# A helical minibinder against a Bacteroidota response regulator

## The starting design and its pose

We began with a 74-residue minibinder set against a DNA-binding response regulator from Bacteroidota.

Target sequence: MLQIIIADDHAVVRTGLQFIFDATPDMVLAAECRNGNELLERLKTHIFDVVILDITMPGTDAFEVLEQIKSSYPKLPVIVFTMNSDRSFALRMFKKGADAFINKESSPELLLQAIRTVAQGKKFQTQEQIELVMNHIADPKSNENAKHDRLSDREFQILCMLASGMKKTEIASNLSISKNTVNNHRNNIMKKMEFETTADLARYAVTNHLIG

Starting design: RRRKIEKMFERHLKKFKRDSEDFNRSDRKFVIKLLKLFFRFFLKHFGDNPEELDDFFYKFIRHFIRVLRDDERR

Computed backbone of the complex, before any changes:
Amino acid sequence: MLQIIIADDHAVVRTGLQFIFDATPDMVLAAECRNGNELLERLKTHIFDVVILDITMPGTDAFEVLEQIKSSYPKLPVIVFTMNSDRSFALRMFKKGADAFINKESSPELLLQAIRTVAQGKKFQTQEQIELVMNHIADPKSNENAKHDRLSDREFQILCMLASGMKKTEIASNLSISKNTVNNHRNNIMKKMEFETTADLARYAVTNHLIG
Amino acid sequence: RRRKIEKMFERHLKKFKRDSEDFNRSDRKFVIKLLKLFFRFFLKHFGDNPEELDDFFYKFIRHFIRVLRDDERR
């Protein structure tokens, strides 16, 4: 029986997964966490077969959490489970060591298949994700189709946080950086993206499905 | 008979969409997908007992409306 831990601050998602796993004989939802610090603490004291990680939890740097899990528990599979459907985000998470990237709007059967696959020590990737990764290896510039593909991982995180309406103080807290550093990243984002206003940023994020 | 079950499910789905109109769009979409998954699952595995399906979907929807309301207060 696969022991699964979820980190997601949305009660409807945690409850929904509980319903799914209750109907799934080979899986049990062994623990629930609402932020990355709680997840990391649970991993120190308990053994799990699969981690399901949401990347939009308040107070959590999901890229750093993923890196810490892979550094401390290199064989522990991590499934990113998110509303974000952007191909650049999927590629970035795979490069950070994610074992699967599943959109919350996809069928629940896809998540169950991913869990069984990563529990066997394999990565789970859709055909589109396989092509995305393979094209990037062959020609890294072939995947730079959107302006936001040119952003650093940190700049991209901050773009998504700003687009979701998060205040700079919240972003600074989530990423454990100063407000001045957030401002510098925002200015660099505005330059690279050719945004003049916050409205430009919000419009871009909606158009490119960066927030949902 | 199967058509009656499909009409029953559509009534539950329509009620959920109406009762959840004010809630977070992403959470609504997730619950709608769960409703469709469980409808397909029960249609395949438990046959055509419409009263049991009706009771299940009523309880399912009440539960998720409550969860959505509690989550929104936070």

The binder lay on the target with its second and third helices. From helix 2, Phe30, Leu34 and Phe38 covered a largely hydrophobic target surface that included Val13, Gly16, Phe19 and Ile20, while Lys29 and Lys33 reached target Glu105. From helix 3, Phe60 and His63 met target Phe19, and Phe64, Val67 and Leu68 gathered around target Val12.

All structures and binding outcomes here were computed, and none was measured in an experiment. Each mutant was compared with the parent sequence, meaning the best design up to that point. Replacements always refer to the binder.

## Near target Met83 and Val12

The first mutant combined R1G and S26D, and predicted binding moved in neither direction. Position 1 had no steady contact with the target as arginine or glycine. In helix 2, Ser26 had grazed target Met83. The aspartate packed against it, but also brought a negative charge near target Glu105, so the two effects may have cancelled. We kept the parent sequence.

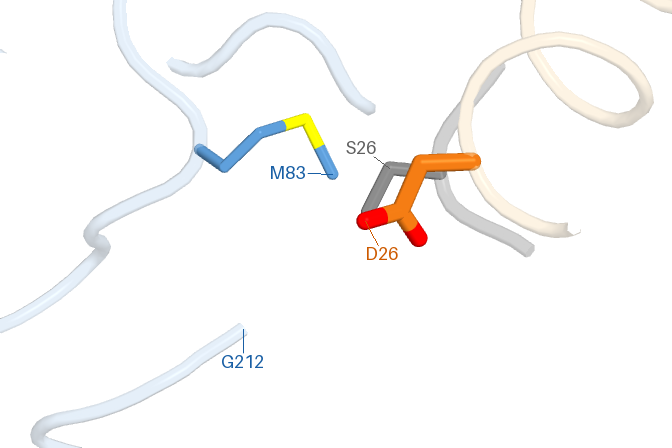
S26D beside target Met83 and Gly212, with the old side chain in gray, the new one in orange and target residues in blue. Each close-up shows one of several predicted models, with close polar atoms joined by dashes; some don't hold up in repeat predictions, and the text doesn't count them.

After V67A, the modelled interface was plausibly more stable. Val67, in helix 3, had packed on target Ala11, Val12 and Thr15; alanine gave up Thr15, and the pose shifted. Binder Phe30 gained target Met83, Phe38 gained Gly16, and Lys33 took over the salt bridge to Glu105 from Lys29, while Asp27 and Leu34 lost some packing. The smaller side chain probably let the helices settle differently. This mutant became the parent sequence.

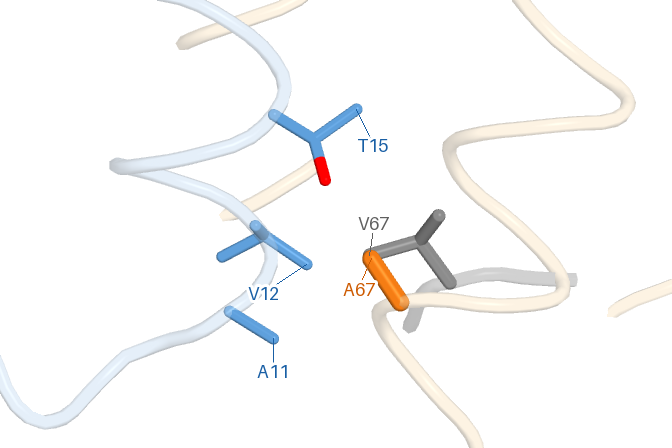
V67A with target Ala11, Val12 and Thr15.

## Helix 3 and the neighbours of target Phe19

As a variant of that new parent, F56S was predicted to be a much weaker binder. Phe56, in helix 3, had rested on target Phe19, and with serine there was no longer a reliable pose. A small polar group presumably could not supply the packing of an aromatic ring.

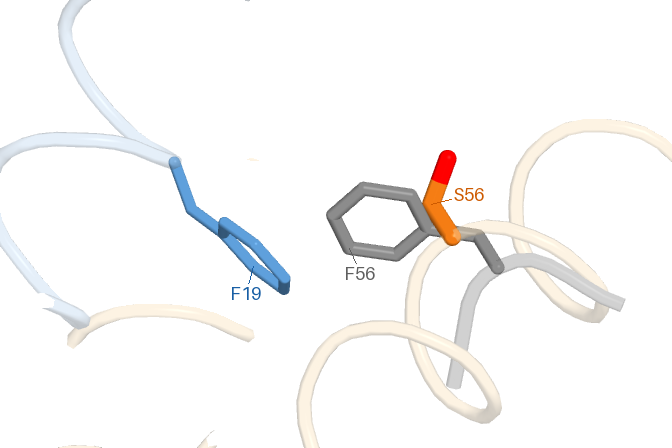
F56S with target Phe19.

The binder with D71A was expected to underperform the parent sequence by a wide margin. Near the end of helix 3, Asp71 had packed on target His10 and Ala11 and hydrogen-bonded to the backbone of Ala11 and Val12. A carboxylate suits the exposed backbone amides at the start of a helix, and alanine cannot accept such bonds. That may explain why the mutant could not be placed with confidence.

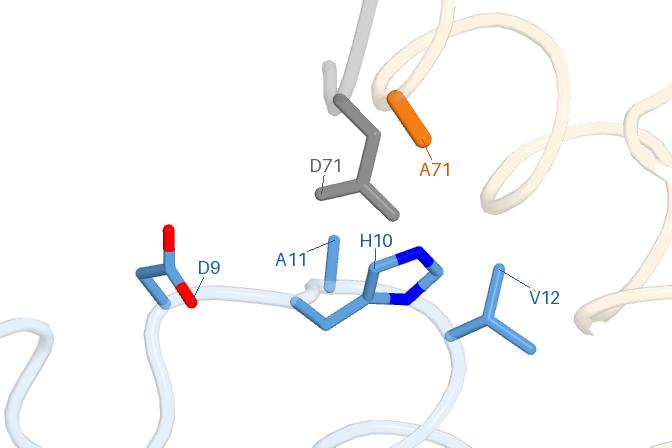
D71A with target Asp9, His10, Ala11 and Val12.

Pairing F42L with H63W brought a large loss in computed affinity. Phe42, in helix 2, had covered target Phe19, Ile20 and Ala23, and His63, in helix 3, had also leaned on Phe19. No dependable pose emerged. Leucine may have left a gap, or tryptophan may have crowded the site, but this mutant alone could not separate them.

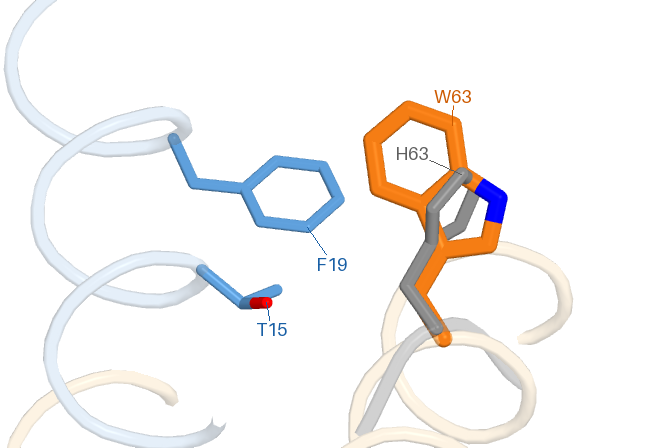
H63W with target Thr15 and Phe19.

## The face of helix 2

For K33R, the prediction pointed neither up nor down. Lys33 had packed against target Glu105 and formed a salt bridge with it, and arginine did the same. Either long, positive side chain apparently served this acidic loop residue. The parent sequence kept its lysine.

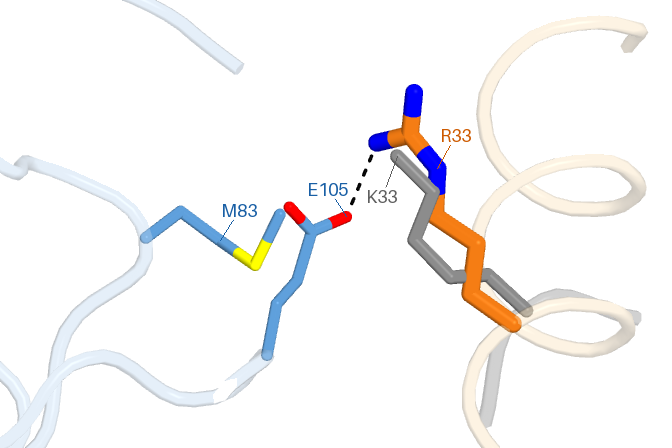
K33R with target Met83 and Glu105.

With F41Y and D70S together, the modelled interface was plausibly less stable. Phe41 had sat among target Ile20, Pro108, Glu109 and Leu112, whereas tyrosine left that site and only brushed Ala23. Position 70, in helix 3, made glancing contact with target Ala11 before and after. The contacts suggested that the added hydroxyl fitted poorly in a mostly nonpolar site, although neither replacement was tried alone.

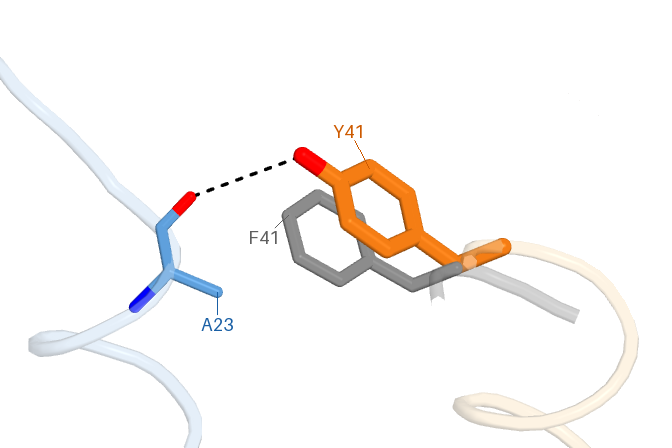
F41Y near target Ala23, with the old binder laid onto the new pose.

The mutant carrying F38L and F41I was predicted to bind far more weakly than its parent. Phe38 had lain over target Gly16, Ile20 and Pro108, next to the site held by Phe41. With both rings exchanged for smaller aliphatic groups, no convincing pose remained. Hydrophobic character alone seemed insufficient, though we could not divide the loss between the replacements.

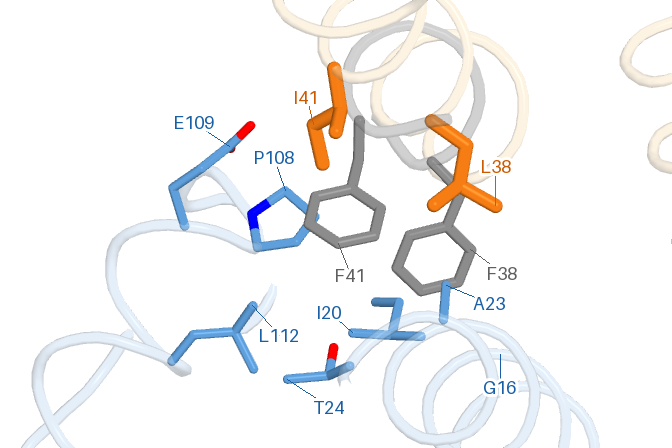
F41I and F38L laid onto the earlier design's pose, with target Gly16, Ile20, Ala23, Thr24, Pro108, Glu109 and Leu112.

The binder with L34T fell far short of the parent sequence in the prediction. Leu34 had only skimmed target Val12 and Lys104, and threonine made no steady contact. Such light contacts did not explain so large a loss. Threonine is polar and less suited to a helix, so it may have disturbed the binder's own structure.

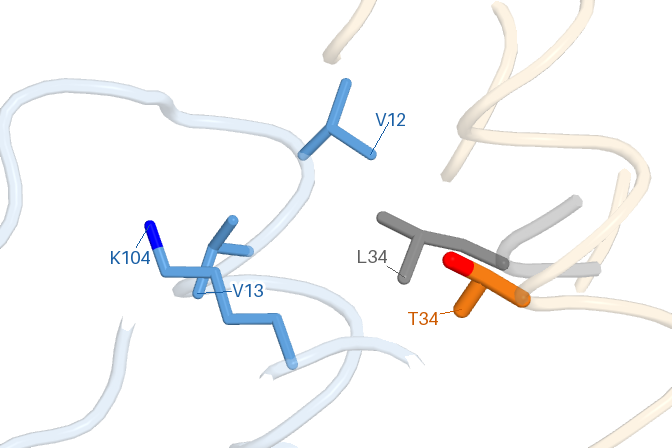
L34T with target Val12, Val13 and Lys104.

Tried by itself, F42L gave a loss in computed affinity. Leucine did not hold the contacts that Phe42 had made with target Phe19, Ile20 and Ala23, probably for lack of reach. Nearby, binder Phe38 traded target Pro108 for Phe19. The drop was smaller than for F42L with H63W, which suggested that the tryptophan had done additional harm.

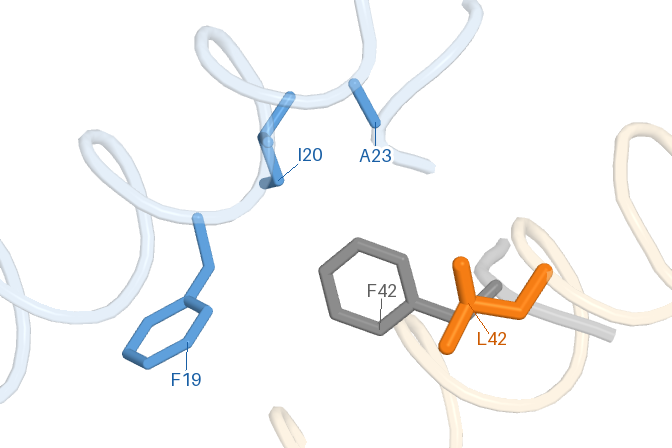
F42L with target Phe19, Ile20 and Ala23.

## Across the hydrophobic surface, from target Phe19 to Met83

F56Y moved predicted binding downward. Tyrosine still packed on target Phe19, as Phe56 had, so the contacts offered no clear reason. Taken with the larger loss for serine, the result suggested that this position favored a ring, and preferably one without a polar group.

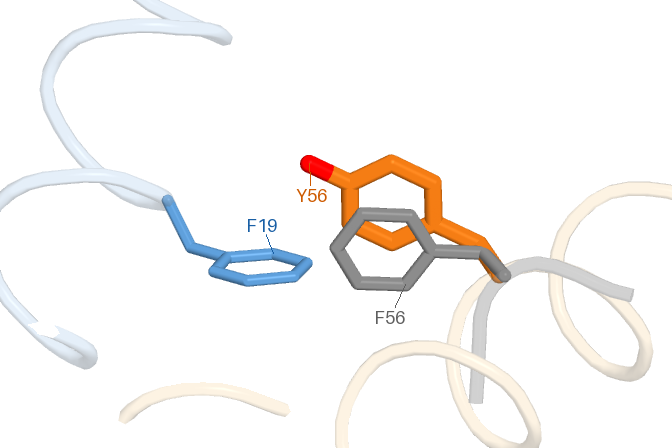
F56Y with target Phe19.

After F64S and A67F, the modelled interface was plausibly much less stable. Phe64 had spanned target Val12, Thr15 and Gly16, and Ala67 had fitted against Ala11 and Val12. The mutant had no trustworthy pose. It removed a ring from a nonpolar patch and added one where a smaller side chain had helped, and either could have been responsible.

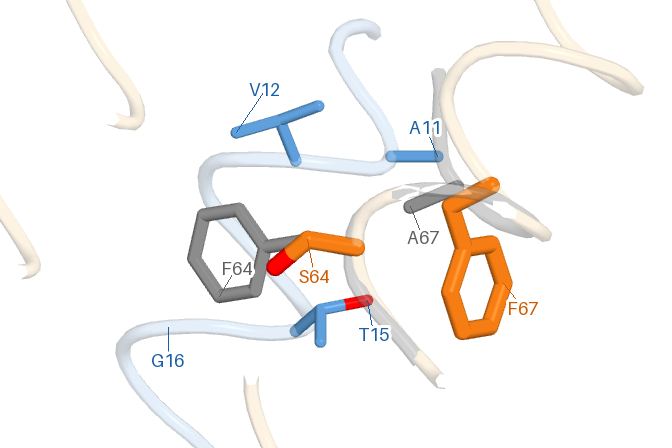
A67F and F64S with target Ala11, Val12, Thr15 and Gly16.

Relative to the parent sequence, the mutant with F30Q and K44D was expected to be a far weaker binder. In helix 2, Phe30 had packed on target Val12, Val13 and Met83, but glutamine kept only a faint touch on Met83. Lys44 had formed a salt bridge with target Glu109, which aspartate, itself negative, could not maintain. Both losses probably mattered, in unknown proportions.

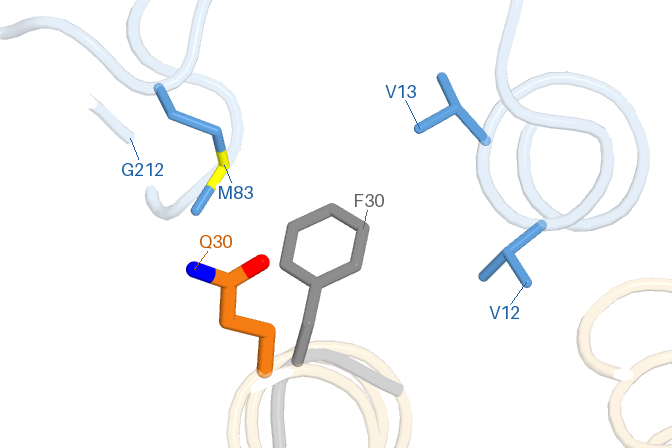
F30Q with target Val12, Val13, Met83 and Gly212.

## Around target Phe19 and Ala23

The binder with H45R and F60A was predicted to outbind the parent sequence by a wide margin. In helix 2, His45 had grazed target Ala23, and arginine lightly touched both Ala23 and Leu112. In helix 3, alanine still packed on target Phe19, as Phe60 had. Binder Phe38 moved from target Pro108 to Phe19, and Phe30 picked up Glu105. Removing a ring may have eased crowding around Phe19, but the arginine could also have contributed, and neither was tested separately. Both replacements were carried into the new parent sequence.

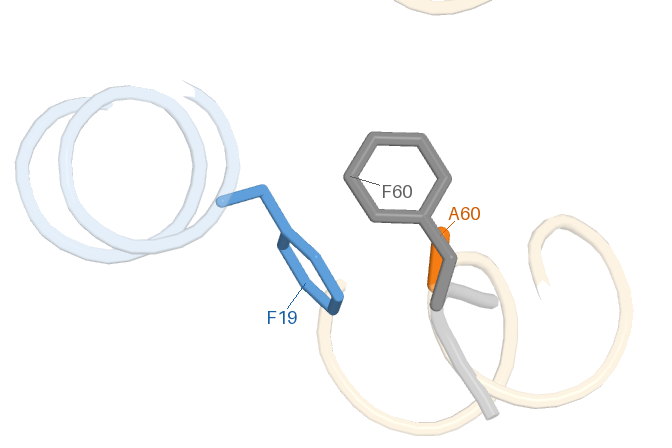
F60A with target Phe19.

Combining F38V with I65E produced a large loss in computed affinity. Phe38 had covered target Gly16, Phe19 and Ile20, and valine reached only Phe19. Position 65, in helix 3, had no steady target contact in either form. Binder Phe64 gained target Phe19, while Lys59 lost it and Phe30 lost Glu105. The missing ring looked the likelier cause, although glutamate might have affected the fold.

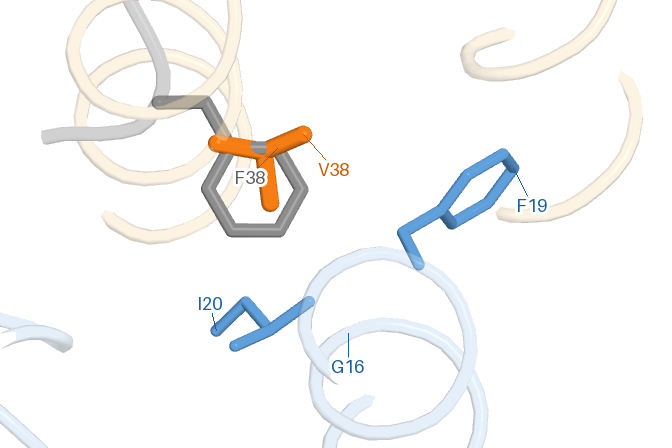
F38V, from the double mutant, with target Gly16, Phe19 and Ile20.

With F38V alone, predicted binding went sharply downward, so this replacement was enough for a large loss without I65E. Valine left target Gly16 and Ile20 and scarcely reached Phe19. Binder Phe30 lost packing on target Met83 and Glu105, and Lys33 on Glu105. New contacts, including a salt bridge from binder Arg40 to target Glu109, did not compensate. Glycine leaves a shallow hollow on a helix, which a broad ring probably filled better than valine could.

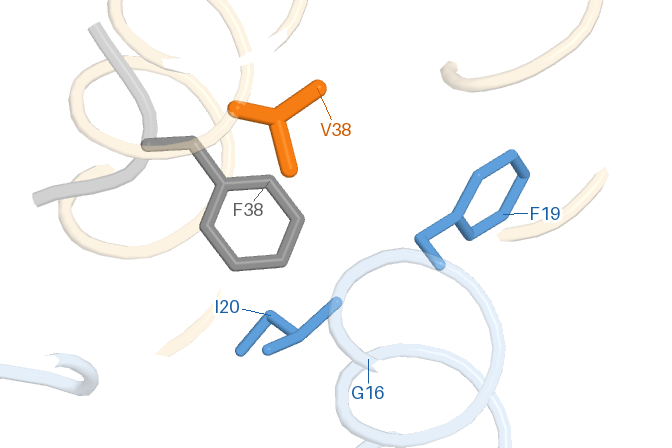
F38V, as a single replacement, with target Gly16, Phe19 and Ile20.

## The whole interface

The best design overall carried V67A, H45R and F60A. Its modelled interface was confident, and it was predicted to bind far better than the starting design.

Final design: RRRKIEKMFERHLKKFKRDSEDFNRSDRKFVIKLLKLFFRFFLKRFGDNPEELDDFFYKAIRHFIRALRDDERR

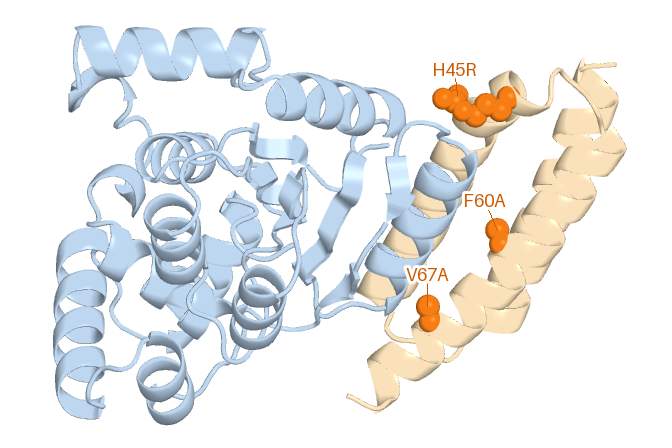
The final complex, with the target in pale blue, the binder in pale orange and the side chains that differ from the start as orange spheres.

The predictions favored a broad aromatic cover over the target's hydrophobic surface. The clearest cases were binder Phe38 over target Gly16, Phe19 and Ile20, Phe42 by Ala23, and Phe56 on Phe19. Paired replacements also supported keeping Phe30 by target Val12 and Met83, Phe41 between Ile20 and Leu112, and Phe64 over Thr15 and Gly16. Leucine was preferred to threonine at binder position 34, despite its sparse contacts.

Between the rings, the predictions favored small side chains: alanine at binder position 67 and, together with Arg45, at position 60. At the edges they favored binder Asp71 against the backbone of target Ala11 and Val12, lysine or arginine at position 33 for target Glu105, and, less certainly, Lys44 for target Glu109.

The changes to avoid, by these predictions, were shrinking the rings at binder positions 38, 42 and 56, putting polar groups into the hydrophobic contacts, and removing the carboxylate at position 71. Added bulk at positions 63 and 67 was also suspect, though it was only tried alongside other replacements.